The surface under the nanobody was a patch of helices and adjoining loops, rich in alanines and other nonpolar side chains, with an exposed glutamate among them. It belonged to the target, the C-terminal region of a transcriptional regulatory protein from Eubacteriales. All structures and binding outcomes described here were computed, and none was measured.

Target sequence: MNPIINRKQDILYKDLAVDLTAHRVSRAGHELLLTPREFALLAVLVTHCDTALSRSQLLEAAWGYAFIGESRTVDVHINRLRRKLGLQNDIQTVYKVGYRLNSAN

Starting nanobody, numbered sequentially along the chain rather than by an antibody scheme: QGQLVESGGGLVQPGGSLRLSCADAGDIFVVSVMAWYRQAPGKERELVARIAIVGFTSYADFVKGRFTISRDNAKSTLYLQMNSLKPEDTAMYYCARRRVGRSGALYWGQGTRVTVSA

Here is the predicted structure of the unmutated complex.
């Protein structure tokens, strides 16, 4: 069972603390600024570590298909998350499937 | 585990309002996409509204701003505020849950009936 079910707690991913209630992410006590779309995508990834999620699954889970017809929007936001959070080696492109956040350990 | 219990249906006059609730007794609500579907007699079940895990929403075209889906993760409860109700909104309304990462499987509640008639 995923520890996220005790949802009053931050989700910890390496040195990132992801607060699903406040929609904030921080590193060493310093907030990292994400747009609502970026945060929603991060929230899906950190709650589903080691699971390869298709672009369609990410559109649904993060955004409820609110941006249907914008297929490249997932790719753009993944790249922004990699850059803003330093997750280039953590968010893996899974060829012909989608994206996966590899577990921290 | 994971039983969905809808409430809030009933009889209402055209132009009226209802608020549907769906309590999730399971432990995966906060990591699930939630939705409302409806099924009128003799018709196929159809999507009404969908809400993502952090609150982005989408609506079927027929909603036209009349309904609002929302979720309270602390209470594991999904809501549908229905305003400006019309006779064609008469249907069984179902709460549905999709766990992210599982293909194809919606878990359904038993439904709550909404009747809109003069």
């Amino acid at each position: 069972m995923n520890p996220i079910i005790n949802r009053k707690q931050d989700i910890l991913y390496k040195d990132l603390a992801v607060d699903l209630t406040a929609h904030r992410v921080s590193r060493a006590g310093h907030e990292l600024l994400l747009t609502p779309r970026e945060f929603a995508l991060l929230a899906v990834l950190v709650t589903h570590c080691d699971t390869a999620l298709s672009r369609s699954q990410l559109l649904e889970a993060a955004w409820g298909y609110a941006f249907i017809g914008e297929s490249r929007t997932v790719d753009v936001h993944i790249n922004r998350l990699r850059r803003k959070l330093g997750l280039q080696n953590d968010i893996q492109t899974v060829y012909k499937v989608g994206y996966r956040l590899n577990s921290a350990n | 585990q994971g039983q969905l219990v809808e409430s809030g249906g009933g009889l209402v006059q055209p132009g009226g309002s209802l608020r549907l609730s769906c309590a999730d007794a399971g432990d995966i609500f906060v990591v699930s996409v939630m939705a409302w579907y409806r099924q009128a007699p003799g018709k196929e079940r159809e999507l009404v509204a969908r809400i993502a895990i952090v609150g982005f929403t989408s609506y079927a075209d027929f909603v036209k701003g009349r309904f609002t889906i929302s979720r309270d993760n602390a209470k594991s409860t999904l809501y549908l505020q229905m305003n400006s109700l019309k006779p064609e909104d008469t249907a069984m309304y179902y709460c549905a849950r999709r766990r992210v990462g599982r293909s194809g499987a919606l878990y359904w509640g038993q439904g709550t009936r909404v009747t809109v008639s003069a």

In the starting model, which served as the first reference, CDR2 lay across two helical stretches of the target. Binder A52 rested on target A62 and W63, and binder V54 on target A40. Binder I53 met target A43 and V44 and shared a backbone hydrogen bond with target A61. Binder F56 lay against target P36, R37, A40, W63 and F67, and binder S58 hydrogen-bonded to the backbone of target G64.

Binder R50 and R98 formed salt bridges with target E60, and R50 also leaned on target G64 and Y65. From CDR1, V31 touched target T47 and V33 covered target E60 and A61. From CDR3, V100 sat against target H48, L53 and A61.

Owing to A52V, the predicted complex weakened greatly. The CDR2 alanine had fitted against target A62 and W63, and with valine the nanobody could not be placed reliably. The space probably could not take a branched side chain.

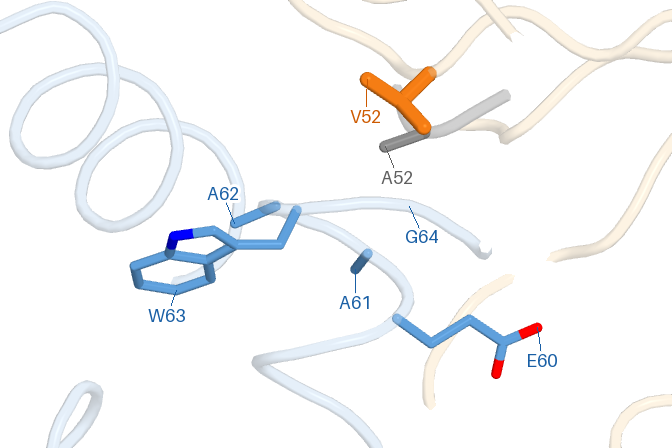
A52V beside target E60, A61, A62, W63 and G64, with the old side chain in gray, the new one in orange and target residues in blue. Dashes in these pictures mark polar contacts in a single prediction; the text goes by what most predictions agree on, which may be fewer bonds.

After V30L, the predicted affinity for the target was about the same. This CDR1 valine had only grazed target I5. Leucine reached target Q9, while binder R50 lost its packing against target E60. The exchange brought no evident benefit, and the edit was not kept.

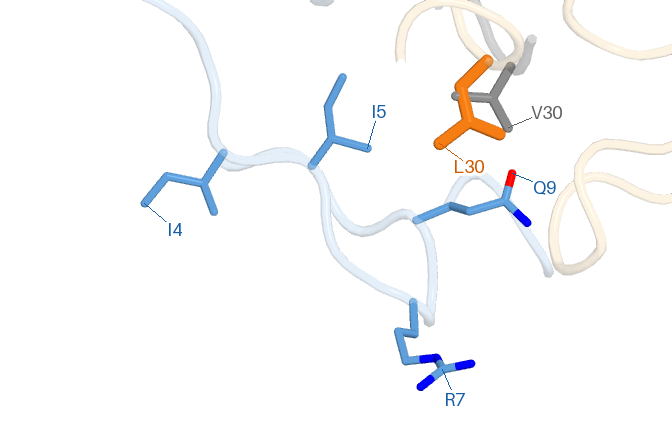
V30L near target I4, I5, R7 and Q9.

When the binder underwent R98Y/V100W, its complex was predicted to form far less readily. In CDR3, R98 had paired with target E60, and V100 had fitted against target H48, L53 and A61. The variant had no dependable binding mode. The lost charge, the bulky indole or both could have been responsible.

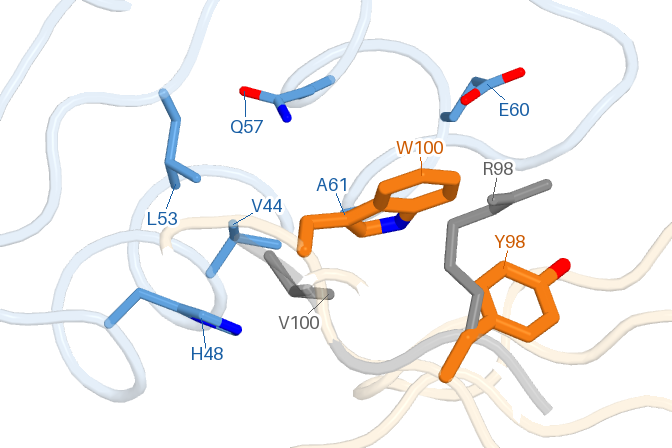
R98Y/V100W among target H48, L53, Q57, E60 and A61.

F56V/R98H: a far worse predicted binder. The edits removed both the CDR2 ring that spanned the patch around target W63 and the CDR3 arginine that reached target E60. No trustworthy pose emerged, so this variant could not show how the loss was divided.

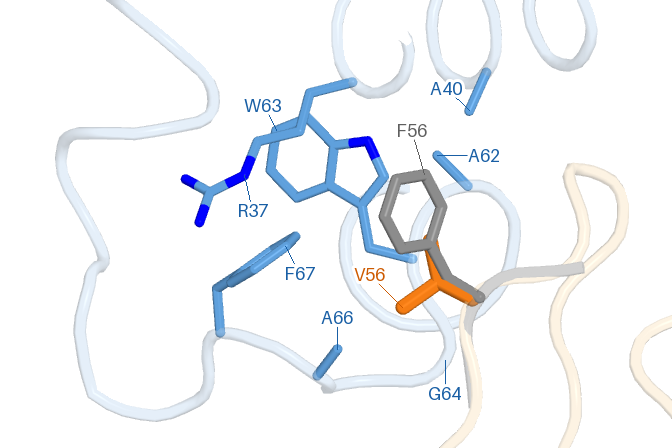
F56V, with the variant laid onto the reference pose, near target R37, A40, W63 and F67.

Owing to V54A/T57A, the modelled complex weakened. Binder A54 still met target A40, but binder position 57 gave up its faint contact with target A66. Elsewhere in CDR2, R50 came away from target G64 and Y65, and I53 from target V44. This suggested a shift of the loop, though the variant did not separate the effects of its edits.

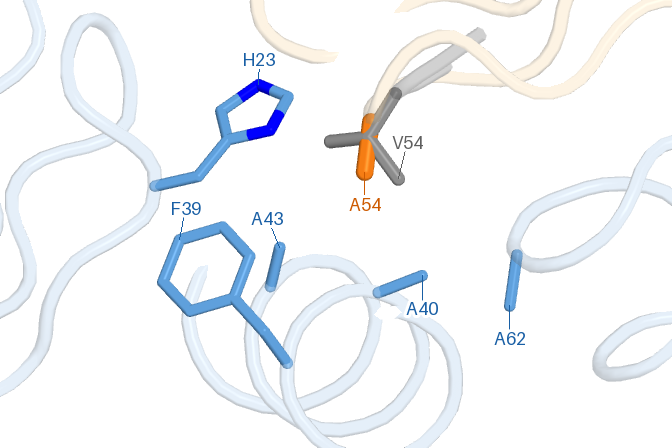
V54A near target H23, F39, A40, A43 and A62.

After F56E, the computed affinity was much lower, and the nanobody's position became uncertain. Phenylalanine had covered a largely nonpolar patch that included target P36, W63 and F67. Glutamate presumably put a charge where it was costly to bury, and nearby target R37 apparently did not compensate.

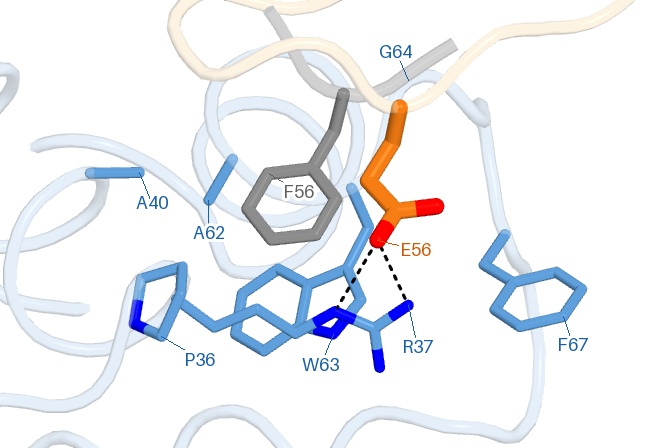
F56E among target P36, R37, A40, W63 and F67.

With I53F, the complex was expected to form much less readily. Isoleucine had sat against target A43 and V44 while its backbone bonded to target A61. No reliable placement was found for the variant. A rigid ring was probably too large for a site where the two backbones came so close.

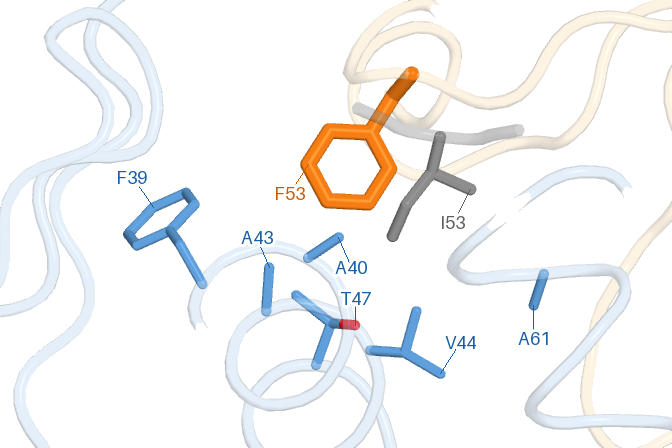
I53F beside target A40, A43, V44, T47 and A61.

I53V: a much worse binder in the prediction, again without a settled pose. Valine kept the branching of isoleucine but was a carbon shorter, and may have filled the space by target A43 and V44 less well. Being hydrophobic was evidently not enough at this position.

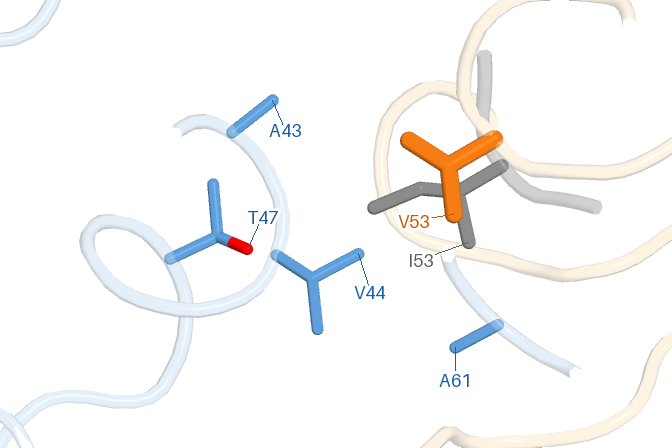
I53V beside target A43, V44, T47 and A61.

Owing to F56V alone, the predicted complex weakened sharply and had no well-defined arrangement. Valine probably could not stretch from target P36 and R37 to W63 and F67 as the ring had. This edit was therefore enough to produce a loss like that of F56V/R98H, which left the effect of R98H open.

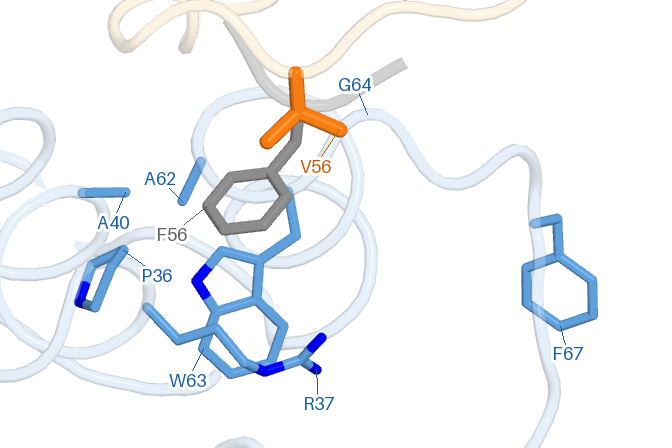
F56V among target P36, R37, A40, W63 and F67.

After F56Y, the predicted affinity was lower. Tyrosine stayed on target A40 and W63 but no longer met P36, R37 or F67. Binder R50 also lost target Y65, and binder I53 lost target V44. Keeping a ring cost less than valine or glutamate had, but the added hydroxyl seemed to displace it from part of the patch.

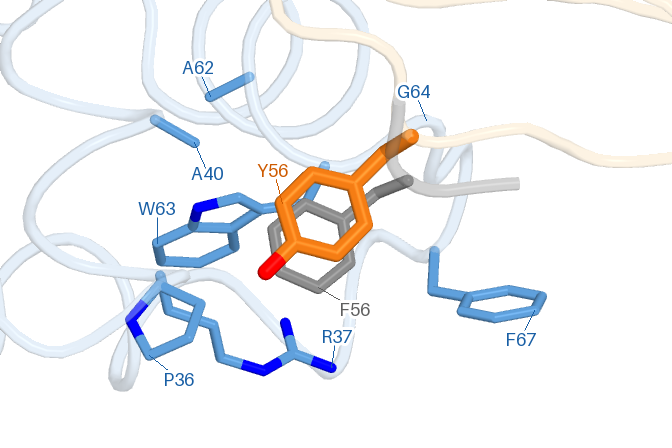
F56Y among target P36, R37, A40, W63 and F67.

When the binder underwent I53V/G101N, its complex was predicted to form less readily. Binder V53 kept target V44 and the backbone bond to A61 but lost A43. In CDR3, G101 had brushed target T51, L53 and Q57; asparagine settled against T51, and neighbouring binder V100 gained a backbone hydrogen bond to target Q57. However, binder R50 left target G64 and Y65, and binder F56 left target F67. G101N appeared to soften the loss seen with I53V alone, but the starting design remained the reference.

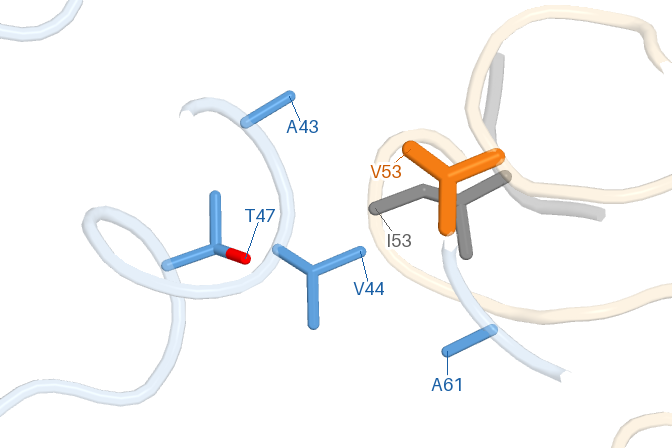
I53V, from I53V/G101N, beside target A43, V44, T47 and A61.

I53W: a far worse binder by computation. The largest side chain replaced the isoleucine against target A43 and V44, and no credible pose resulted. As with phenylalanine, crowding against the target helix was the likely cause.

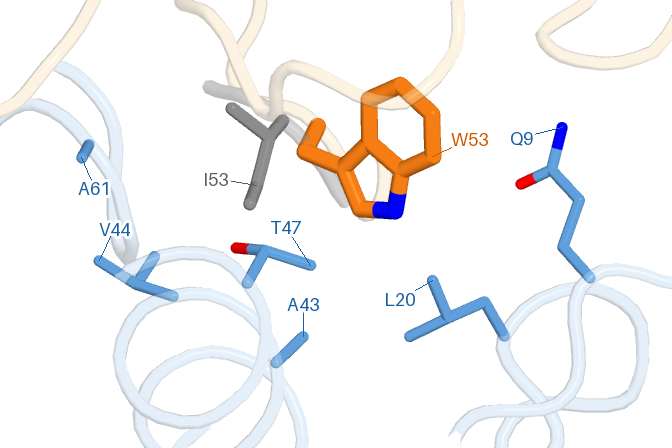
I53W near target Q9, L20, A43, V44, T47 and A61.

Owing to I53L, the modelled complex strengthened. Binder L53 kept the backbone hydrogen bond with target A61 and now rested on that residue in place of A43 and V44. Binder V31 also gained contact with target H48. Leucine has the volume of isoleucine but branches further from the backbone, so shape probably accounted for the gain. This variant became the reference.

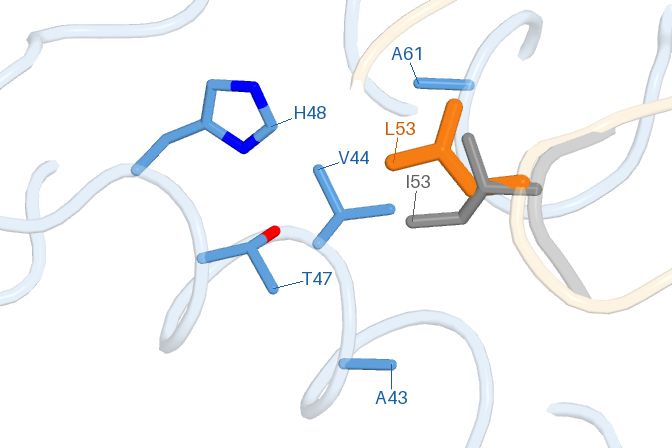
I53L beside target A43, V44, T47, H48 and A61.

After A52V on the I53L background, the predicted affinity was far lower. Valine met target A61 instead of A62 and W63. Its neighbour, binder L53, lost both its packing and its backbone bond with target A61 and moved onto target A43. The extra bulk seemed to pry the backbones apart, consistent with the earlier A52V result.

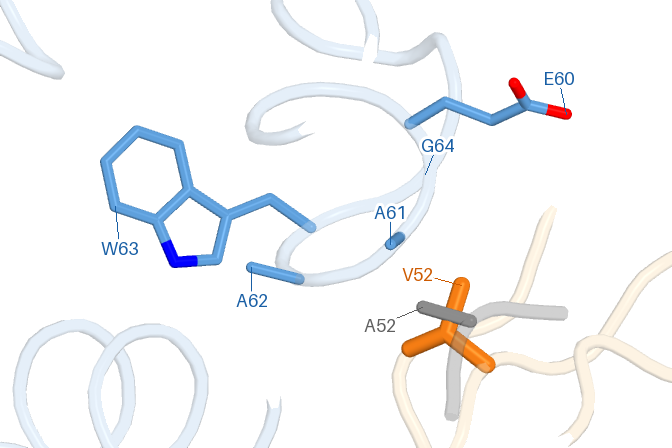
A52V beside target E60, A61, A62, W63 and G64.

With V31N/A52G, the complex was expected to form more readily. Binder N31 lay against target H48 as valine had. Binder G52 gave up the alanine's packing on target A62 and W63 and only skimmed E60, A61 and G64. The contacts did not explain the gain. Glycine may have eased a tight approach, or asparagine may have suited the polar histidine, but neither edit was tested alone. Both were carried into the reference alongside I53L.

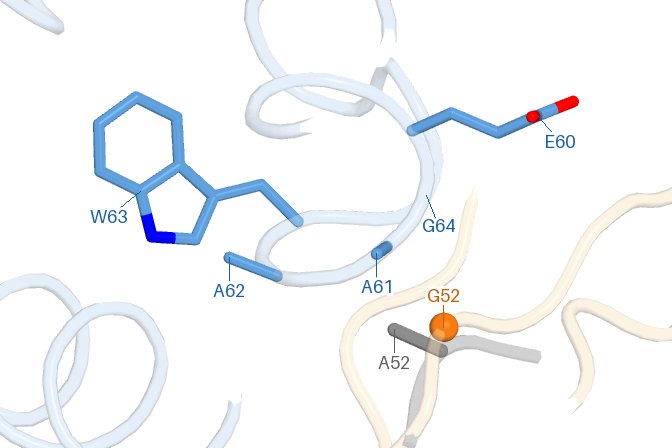
A52G beside target E60, A61, A62, W63 and G64.

R98H: a far worse predicted binder. Arginine had lain against target E60 and formed a salt bridge with it, whereas histidine made only a hydrogen bond. Histidine is shorter and mostly uncharged at neutral pH, so this CDR3 position appeared to need reach and positive charge. The loss with R98Y/V100W fitted that reading.

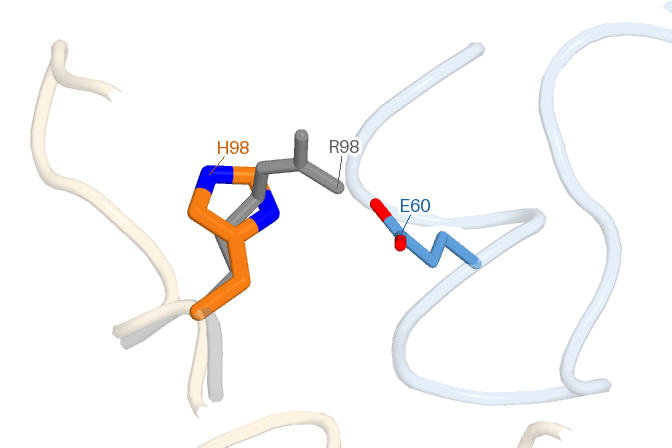
R98H opposite target E60.

Owing to T57A, the predicted complex strengthened. Threonine had lightly touched target W63 and A66, and alanine did the same while also brushing G64. Binder R98 lost its packing on target E60 but kept the salt bridge. These small changes offered no clear explanation. The result cast suspicion on V54A in the earlier V54A/T57A pair, although the background had since changed. T57A joined the reference.

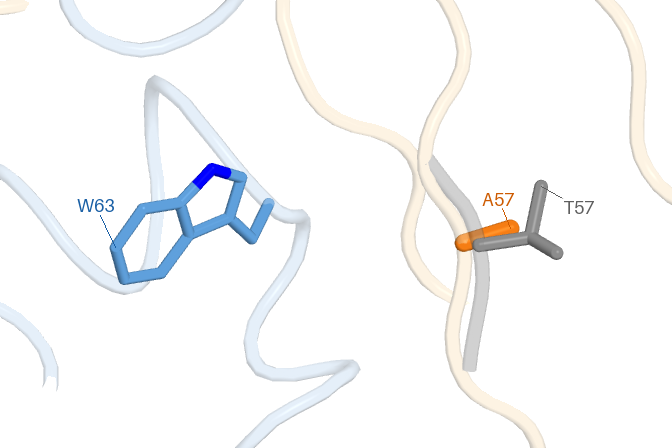
T57A near target W63.

After V33Q/I51A, the computed affinity was much lower, with no reliable pose. Binder V33 had covered target E60 and A61, while binder I51 had scarcely reached target G64. A longer, polar glutamine might have disturbed the area around the salt bridges, or alanine might have deprived CDR2 of internal support. The two effects could not be separated.

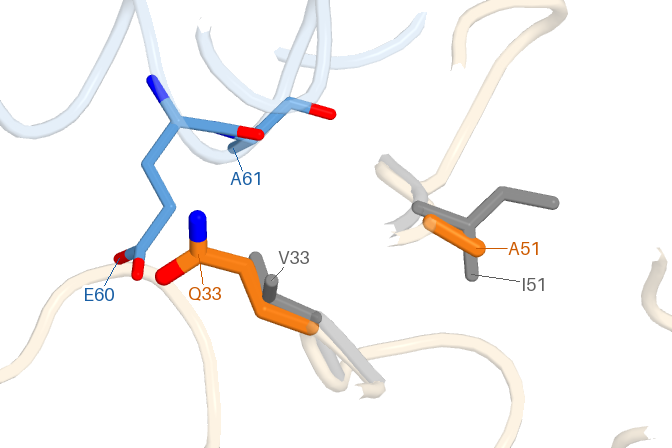
V33Q/I51A, with the variant laid onto the reference pose, near target E60 and A61.

When the binder underwent A105T, its complex was predicted to form about as readily as before. Neither side chain at this CDR3 position made a lasting contact with the target, which probably explained the indifference. The edit was not kept.

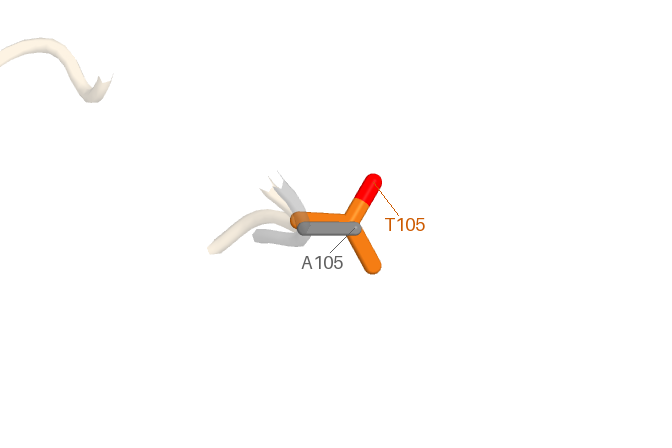
A105T, with no target residue close enough to be drawn.

The best design overall was the last reference, V31N/A52G/I53L/T57A. It was predicted to bind far better than the starting nanobody, and its interface was modelled with confidence.

Final sequence: QGQLVESGGGLVQPGGSLRLSCADAGDIFVNSVMAWYRQAPGKERELVARIGLVGFASYADFVKGRFTISRDNAKSTLYLQMNSLKPEDTAMYYCARRRVGRSGALYWGQGTRVTVSA

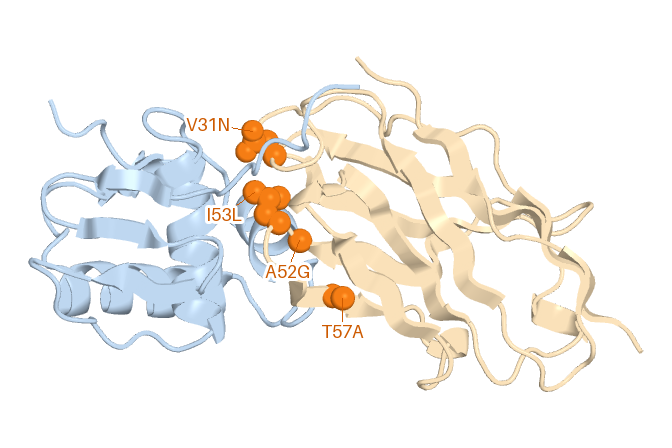
The whole final complex, with the target in pale blue, the binder in pale orange and the side chains changed by V31N/A52G/I53L/T57A as orange spheres.

Taken together, the predictions favored a binder whose CDR2 fitted closely against the target helices. Binder position 56 did best with phenylalanine, spread over target P36, R37, A40, W63 and F67. Binder position 53 did best with leucine, resting on target A61 with the backbone hydrogen bond intact. Small residues suited the positions nearby: alanine at binder 57, and alanine or glycine at binder 52, where glycine was tested only together with N31.

The predictions also favored arginine at binder 98, paired with target E60. The rest of the modelled interface came from binder R50 on that same glutamate, binder S58 on the backbone of target G64, binder N31 on target H48, and the compact binder valines at 33, 54 and 100. None of these was edited alone, so their individual requirements remained less certain.

The changes to avoid in the binder, as predicted, were added bulk at 52, aromatic or shorter side chains at 53, a smaller, charged or hydroxyl-bearing replacement for F56, and loss of the long, positive side chain at 98. The edits at peripheral binder positions 30 and 105 made little predicted difference.